Designing a minibinder against a Bifidobacterium DUF3310 protein

The binder covers a mostly helical surface of a DUF3310 domain-containing protein from Bifidobacterium, where a patch of leucine, isoleucine and alanine lies among arginines and aspartates. It has 82 residues and meets this surface mainly with its first and fourth helices. All structures and binding outcomes here are computed predictions, not measurements.

Target sequence: MNKHWVNDPINSPDHYTRSHPGMECIDLTVDTSFCMGNAIKYLWRYHSKGRPVEDLEKARWYLCRCIERGERIAWTRQQRDMLSRLIGQAETVVDCPEYRVWRGIALGDLDSALYDLDQLIEQEENQ

Starting binder: SRFIKVVAAKVFVMALKEEPDLEKIKAFLQEKLEEVKGKNPEDAELIRGQIRIIEEGASGSQEERNATQDALLEASKEILRQ

On the binder's first helix, Phe12 rests against target Ala106 and Leu107, Val13 against target Ile87 and Arg103, and Leu16 against target Arg80, Leu83 and Ser84. On its fourth helix, Gln69 hydrogen-bonds to target Arg77, and Asp70 forms salt bridges with target Arg77 and Arg80.

Each step mutates the current lead, the best design so far, and is compared with it. Residues belong to the binder unless marked as the target's.

1. What happens to binding if we change Phe12 to Leu and Glu18 to Arg? Phe12 covers target Ala106 and Leu107, while Glu18, in a loop, makes a backbone hydrogen bond to target Asp81 despite their like charges. Predicted binding gets much weaker, and the binder has no reliable placement. Arginine looks a natural partner for aspartate, but any benefit may be outweighed by losing the aromatic ring.

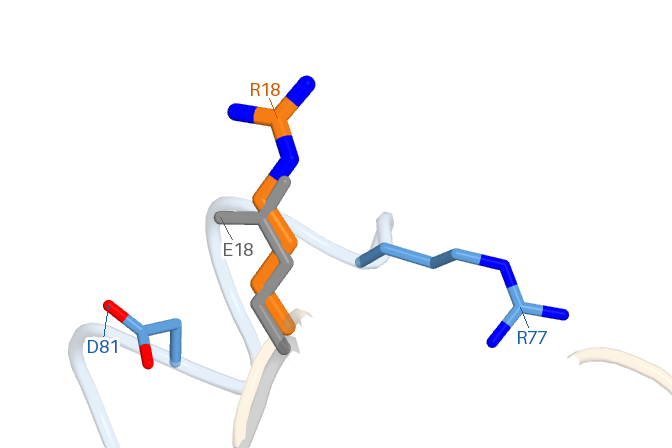
Glu18 to Arg near target Arg77 and Asp81, with the old side chain gray, the new one orange and target residues blue. Each close-up shows one of several predicted models, with close polar atoms joined by dashes; the text counts only contacts that most of the models share.

2. Is the variant with Phe12 to Leu and Leu73 to Tyr a stronger binder than the current lead? Phe12 sits on the nonpolar patch, and Leu73, on the fourth helix, lies against target Arg80. No, it is predicted to be far weaker, with no dependable bound arrangement. Leu12 has now appeared in two large losses, which suggests that the ring matters, though tyrosine may also crowd target Arg80.

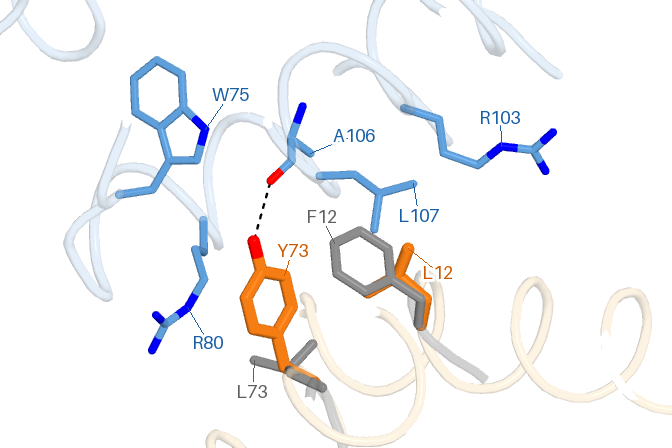
Phe12 to Leu and Leu73 to Tyr, with target Trp75, Arg80, Arg103, Ala106 and Leu107.

3. Up, down or flat: how do Ala9 to Arg and Lys17 to Glu affect binding? Ala9, on the first helix, grazes target Arg103, and Lys17, in the loop, grazes target Asp81 and Ser84. Sharply down, in the prediction, and the complex becomes uncertain. Each mutation brings like charges together, so repulsion at either site could be responsible.

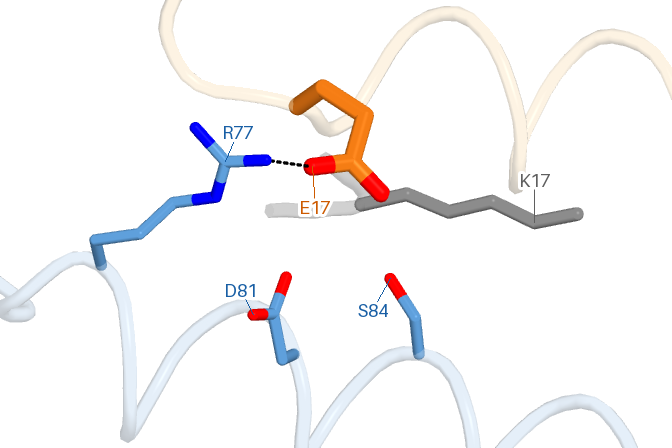
Lys17 to Glu, with target Arg77, Asp81 and Ser84.

4. Do Glu78 to Gln and Leu80 to Val improve binding, or are they a liability? Both lie on the fourth helix, where Glu78 has no lasting target contact and Leu80 leans on target Leu107. They improve predicted binding, and both are carried forward. Gln78 still makes no steady contact, and Val80 only brushes target Leu107, so the contacts do not explain the gain.

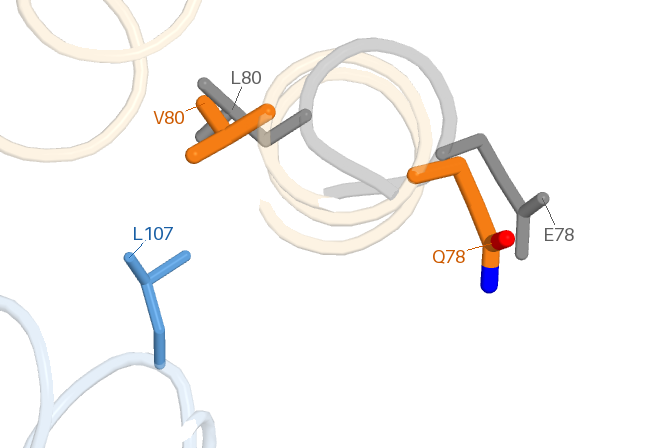
Leu80 to Val and Glu78 to Gln, with target Leu107.

5. Is binding lower or higher after Leu16 to Ser and Leu73 to Thr? Both leucines touch target Arg80, and Leu16 also reaches target Leu83 and Ser84. Predicted binding is lower. Both new residues still meet target Arg80, and Ser16 adds a hydrogen bond between its backbone and that of target Asp81, but it no longer reaches target Leu83 or Ser84. Lys77 also leaves target Leu107, and Arg81 approaches the like-charged target Arg72. Lost nonpolar packing probably outweighs the new bond.

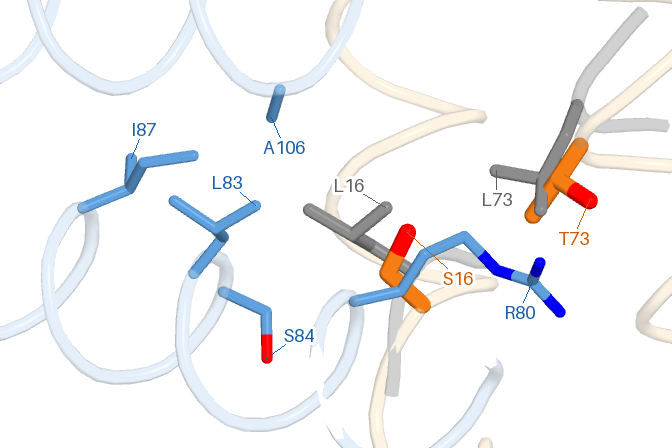
Leu16 to Ser and Leu73 to Thr, with target Arg80, Leu83, Ser84, Ile87 and Ala106.

6. What happens if we go with Lys17 to Leu and Asn66 to Gly? Lys17 skims target Asp81 and Ser84, while Asn66, on the fourth helix, lies against target Arg77 and makes a backbone hydrogen bond to it. Modelled binding gets much weaker, with no clear docking position. Glycine may loosen the helix, and leucine removes a possibly useful charge near target Asp81.

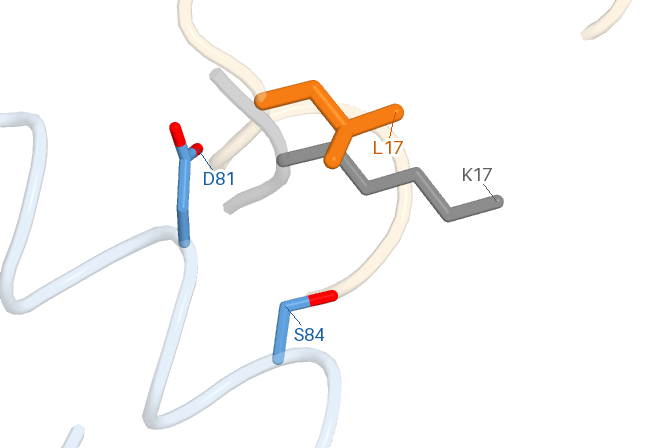
Lys17 to Leu, with target Asp81 and Ser84.

7. Do Asn66 to Asp and Val80 to Met make a stronger binder than the current lead? Asn66 contacts target Arg77, and Val80 just reaches target Leu107. No, the prediction is far weaker. Asp66 adds a salt bridge to target Arg77, and Met80 lies against target Arg103 and Leu107. Target Arg103 gains contact with Phe12 but loses Ala9 and Val13, so the longer methionine may disturb how the first helix sits.

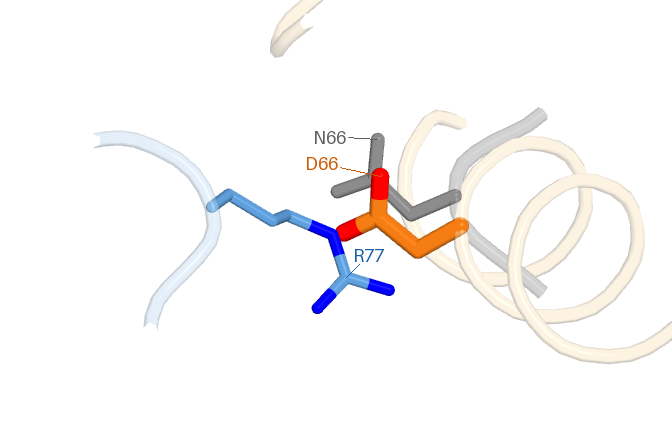
Asn66 to Asp, with target Arg77.

8. Does binding go up, go down or stay flat with Phe12 to Trp and Asp70 to Glu? Phe12 covers target Ala106 and Leu107, and Asp70 bridges target Arg77 and Arg80. Computed binding goes far down, and the binder cannot be placed with confidence. Both mutations keep the chemical class but add size, which suggests that at least one site needs an exact fit.

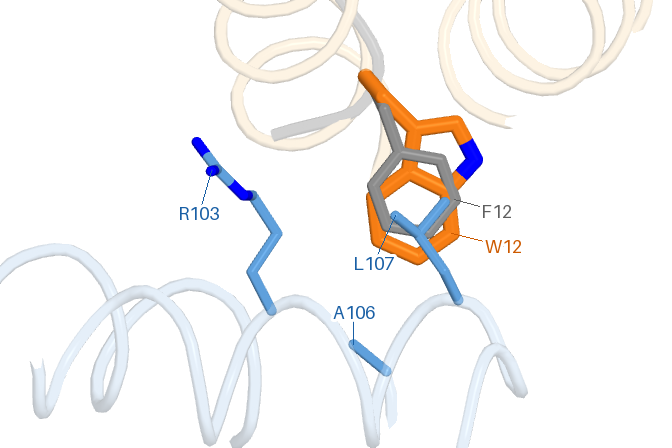
Phe12 to Trp, with target Arg103, Ala106 and Leu107.

9. Are Ala9 to Arg and Arg81 to Asn an improvement or a liability? In the current lead, Ala9 touches target Arg103, and Arg81, on the fourth helix, touches target Asp109. They improve predicted binding, and both are kept. Arg9 lies against target Arg103 despite the like charge, and Asn81 hydrogen-bonds to the backbone of target Leu107. These contacts may outweigh the loss of Glu18's backbone bond and of Lys77's packing against target Leu107. Since Arg9 is tolerated here, Glu17 becomes the likelier culprit in step 3.

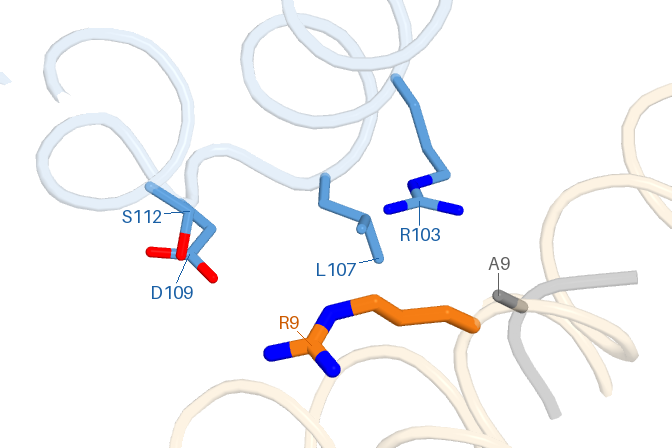
Ala9 to Arg, with target Arg103, Leu107, Asp109 and Ser112.

10. Is binding lower or higher after Asp70 to Val and Lys77 to Arg? Asp70 pairs with target Arg77 and Arg80, while Lys77, further along the helix, lightly touches target Ile73 and Leu107. It is predicted to be much lower, and no convincing complex forms. Valine cannot make either salt bridge, which probably costs more than exchanging one positive side chain for another.

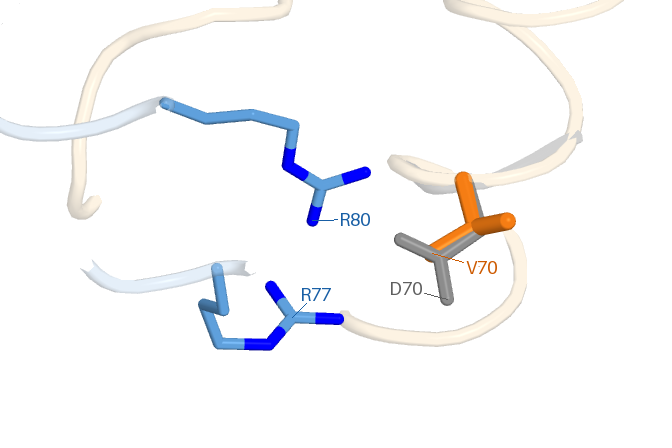
Asp70 to Val, laid onto the earlier design's pose, with target Arg77 and Arg80.

11. What happens to binding with Leu16 to Glu and Asn66 to Arg? Leu16 nestles among target Arg80, Leu83 and Ser84, and Asn66 meets target Arg77. Predicted binding gets far weaker, leaving the binder's position unresolved. Burying a charge beside target Leu83 is probably costly, and Arg66 may repel target Arg77.

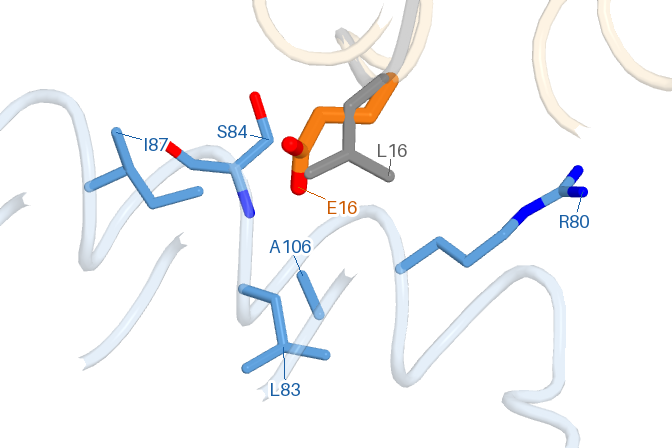
Leu16 to Glu, laid onto the earlier design's pose, with target Arg80, Leu83, Ser84, Ile87 and Ala106.

12. Is the variant with Lys17 to Phe and Leu73 to Asp stronger than the current lead? Lys17 grazes target Ser84, and Leu73 rests on target Arg80. No, it is modelled as much weaker, without a trustworthy placement. Aspartate could in principle pair with arginine, but target Arg80 may need a nonpolar neighbor along its carbon chain. Losing Lys17 could also contribute.

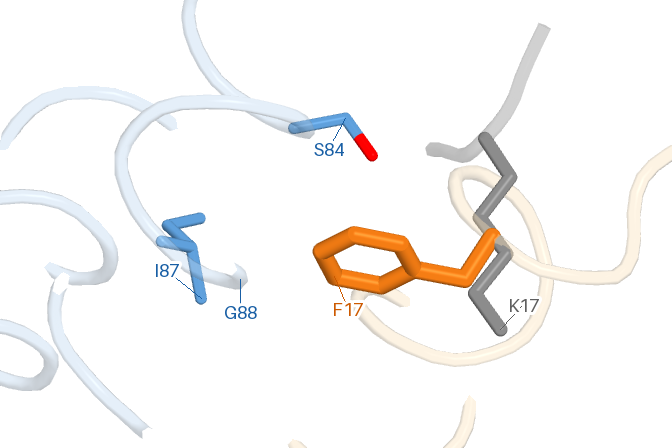
Lys17 to Phe, laid onto the earlier design's pose, with target Ser84, Ile87 and Gly88.

13. Up, down or flat: where do Glu18 to Pro and Asn66 to Glu take binding? Glu18 now forms a salt bridge with target Arg85 but still sits against the like-charged target Asp81, and Asn66 touches target Arg77. Up, by prediction, and both mutations join the current lead. Pro18 keeps the contact with target Asp81, and Glu66 the one with target Arg77. Proline gives up the salt bridge but may relieve repulsion and stiffen the loop. Glu66 may suit the positive surroundings, though it shows no salt bridge.

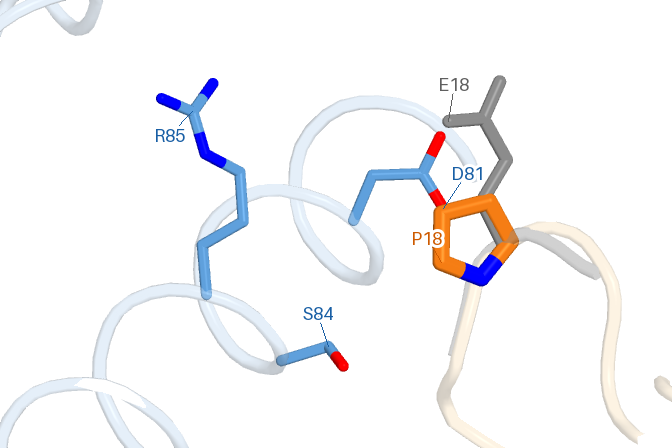
Glu18 to Pro, with target Asp81, Ser84 and Arg85.

14. Do Arg9 to Ala and Val80 to Leu help binding, or are they a liability? Arg9 lies against target Arg103, and Val80 now meets target Leu107 and Asp109. Restoring these starting residues is a large predicted liability. Ala9 hardly reaches target Arg103, and Leu80 contacts only target Leu107. Leu16 also loses target Leu83, and Asn81 loses its hydrogen bond, suggesting a wider shift for which either mutation could be responsible.

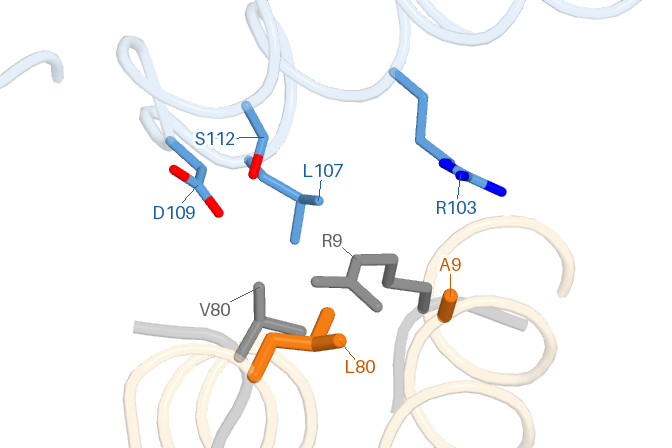
Arg9 to Ala and Val80 to Leu, with target Arg103, Leu107, Asp109 and Ser112.

15. Is binding lower or higher after Gln30 to Glu and Lys77 to Gln? Gln30, on the second helix, has no steady target contact, and Lys77 rests on target Leu107. Neither; predicted binding is essentially the same, so the current lead stays. Glu30 remains off the interface, while Gln77 touches target Leu107 and hydrogen-bonds to its backbone. That bond may only replace one made with water.

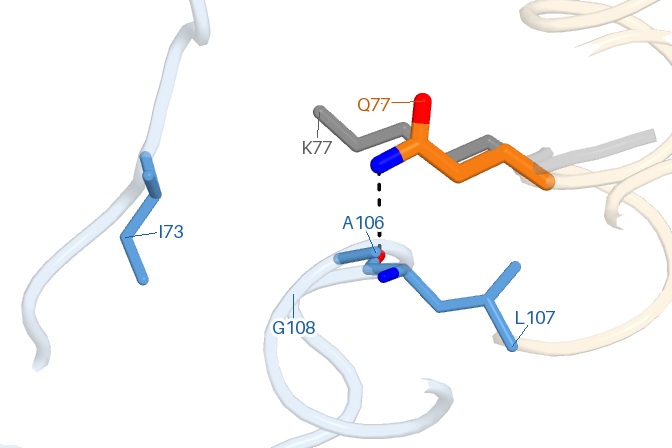
Lys77 to Gln, with target Ile73, Ala106, Leu107 and Gly108.

16. What happens if we pair Gly38 to Ser with Lys77 to Gln? Gly38 lies in a loop off the interface, and Lys77 contacts target Leu107. Nothing really; computed binding is roughly unchanged, and neither mutation is kept. Ser38 finds no steady partner, and Gln77 repeats its bond to the target backbone, again apparently adding little.

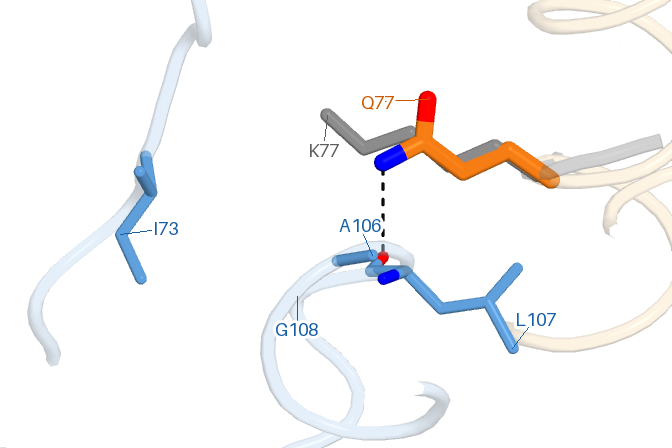
Lys77 to Gln beside target Ile73, Ala106, Leu107 and Gly108.

17. Do Leu73 to Val and Val80 to Ile give a stronger binder than the current lead? Leu73 lies along target Arg80, and Val80 touches target Leu107 and Asp109. No, the predicted binding is far weaker. Val73 scarcely reaches target Arg80, and Ile80 keeps only target Leu107. Glu66 gains a backbone hydrogen bond to target Arg77, but Arg9 loses target Arg103 and Leu16 loses target Leu83. Small size changes on the fourth helix seem to unsettle the first.

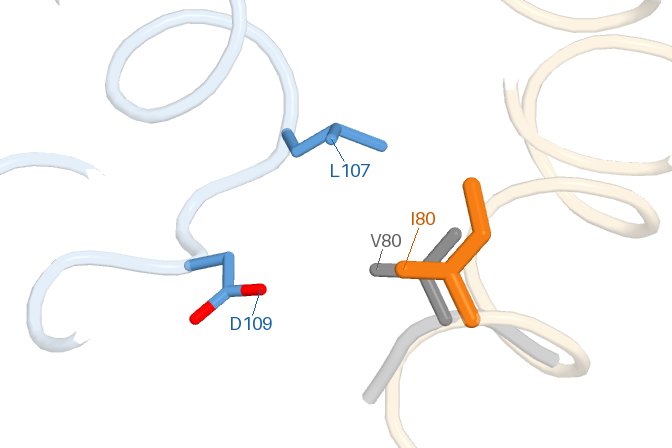
Val80 to Ile, with target Leu107 and Asp109.

The best design comes from step 13 and is predicted to bind far better than the start. It carries Ala9 to Arg, Glu18 to Pro, Asn66 to Glu, Glu78 to Gln, Leu80 to Val and Arg81 to Asn.

Final binder: SRFIKVVARKVFVMALKPEPDLEKIKAFLQEKLEEVKGKNPEDAELIRGQIRIIEEGASGSQEEREATQDALLEASKQIVNQ

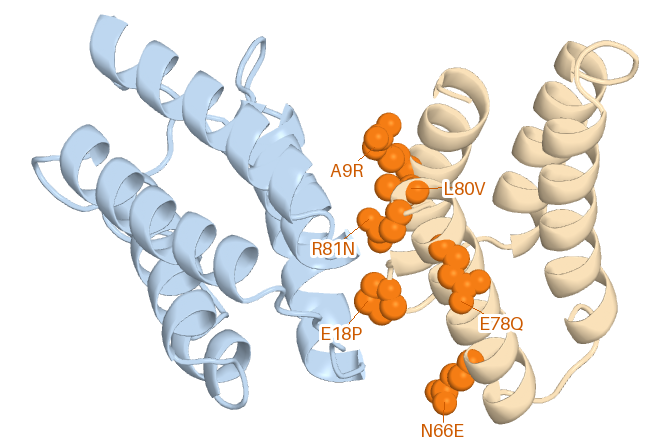
The final complex, with the target pale blue, the binder pale orange and side chains that differ from the start as orange spheres.

The predictions favor a closely fitted nonpolar center: Phe12 on target Ala106 and Leu107, Leu16 among target Arg80, Leu83 and Ser84, and Leu73 along target Arg80. Beside it they favor the short acid Asp70, bridging target Arg77 and Arg80. Val13 and Gln69 also contact the target but are never varied.

Around this center, they favor Arg9 against target Arg103, uncharged Pro18 beside target Asp81, Glu66 near target Arg77, and compact Val80 with hydrogen-bonding Asn81 at target Leu107. Position 77 accepts lysine or glutamine. Because the mutations come in pairs, each single preference is an inference.

The predictions argue against resizing Phe12, putting polar residues at 16 or 73, shortening Leu73, enlarging Val80, or replacing Asp70 or Lys17. They favor keeping both helices seated over adding a hydrogen bond or salt bridge at the expense of packing.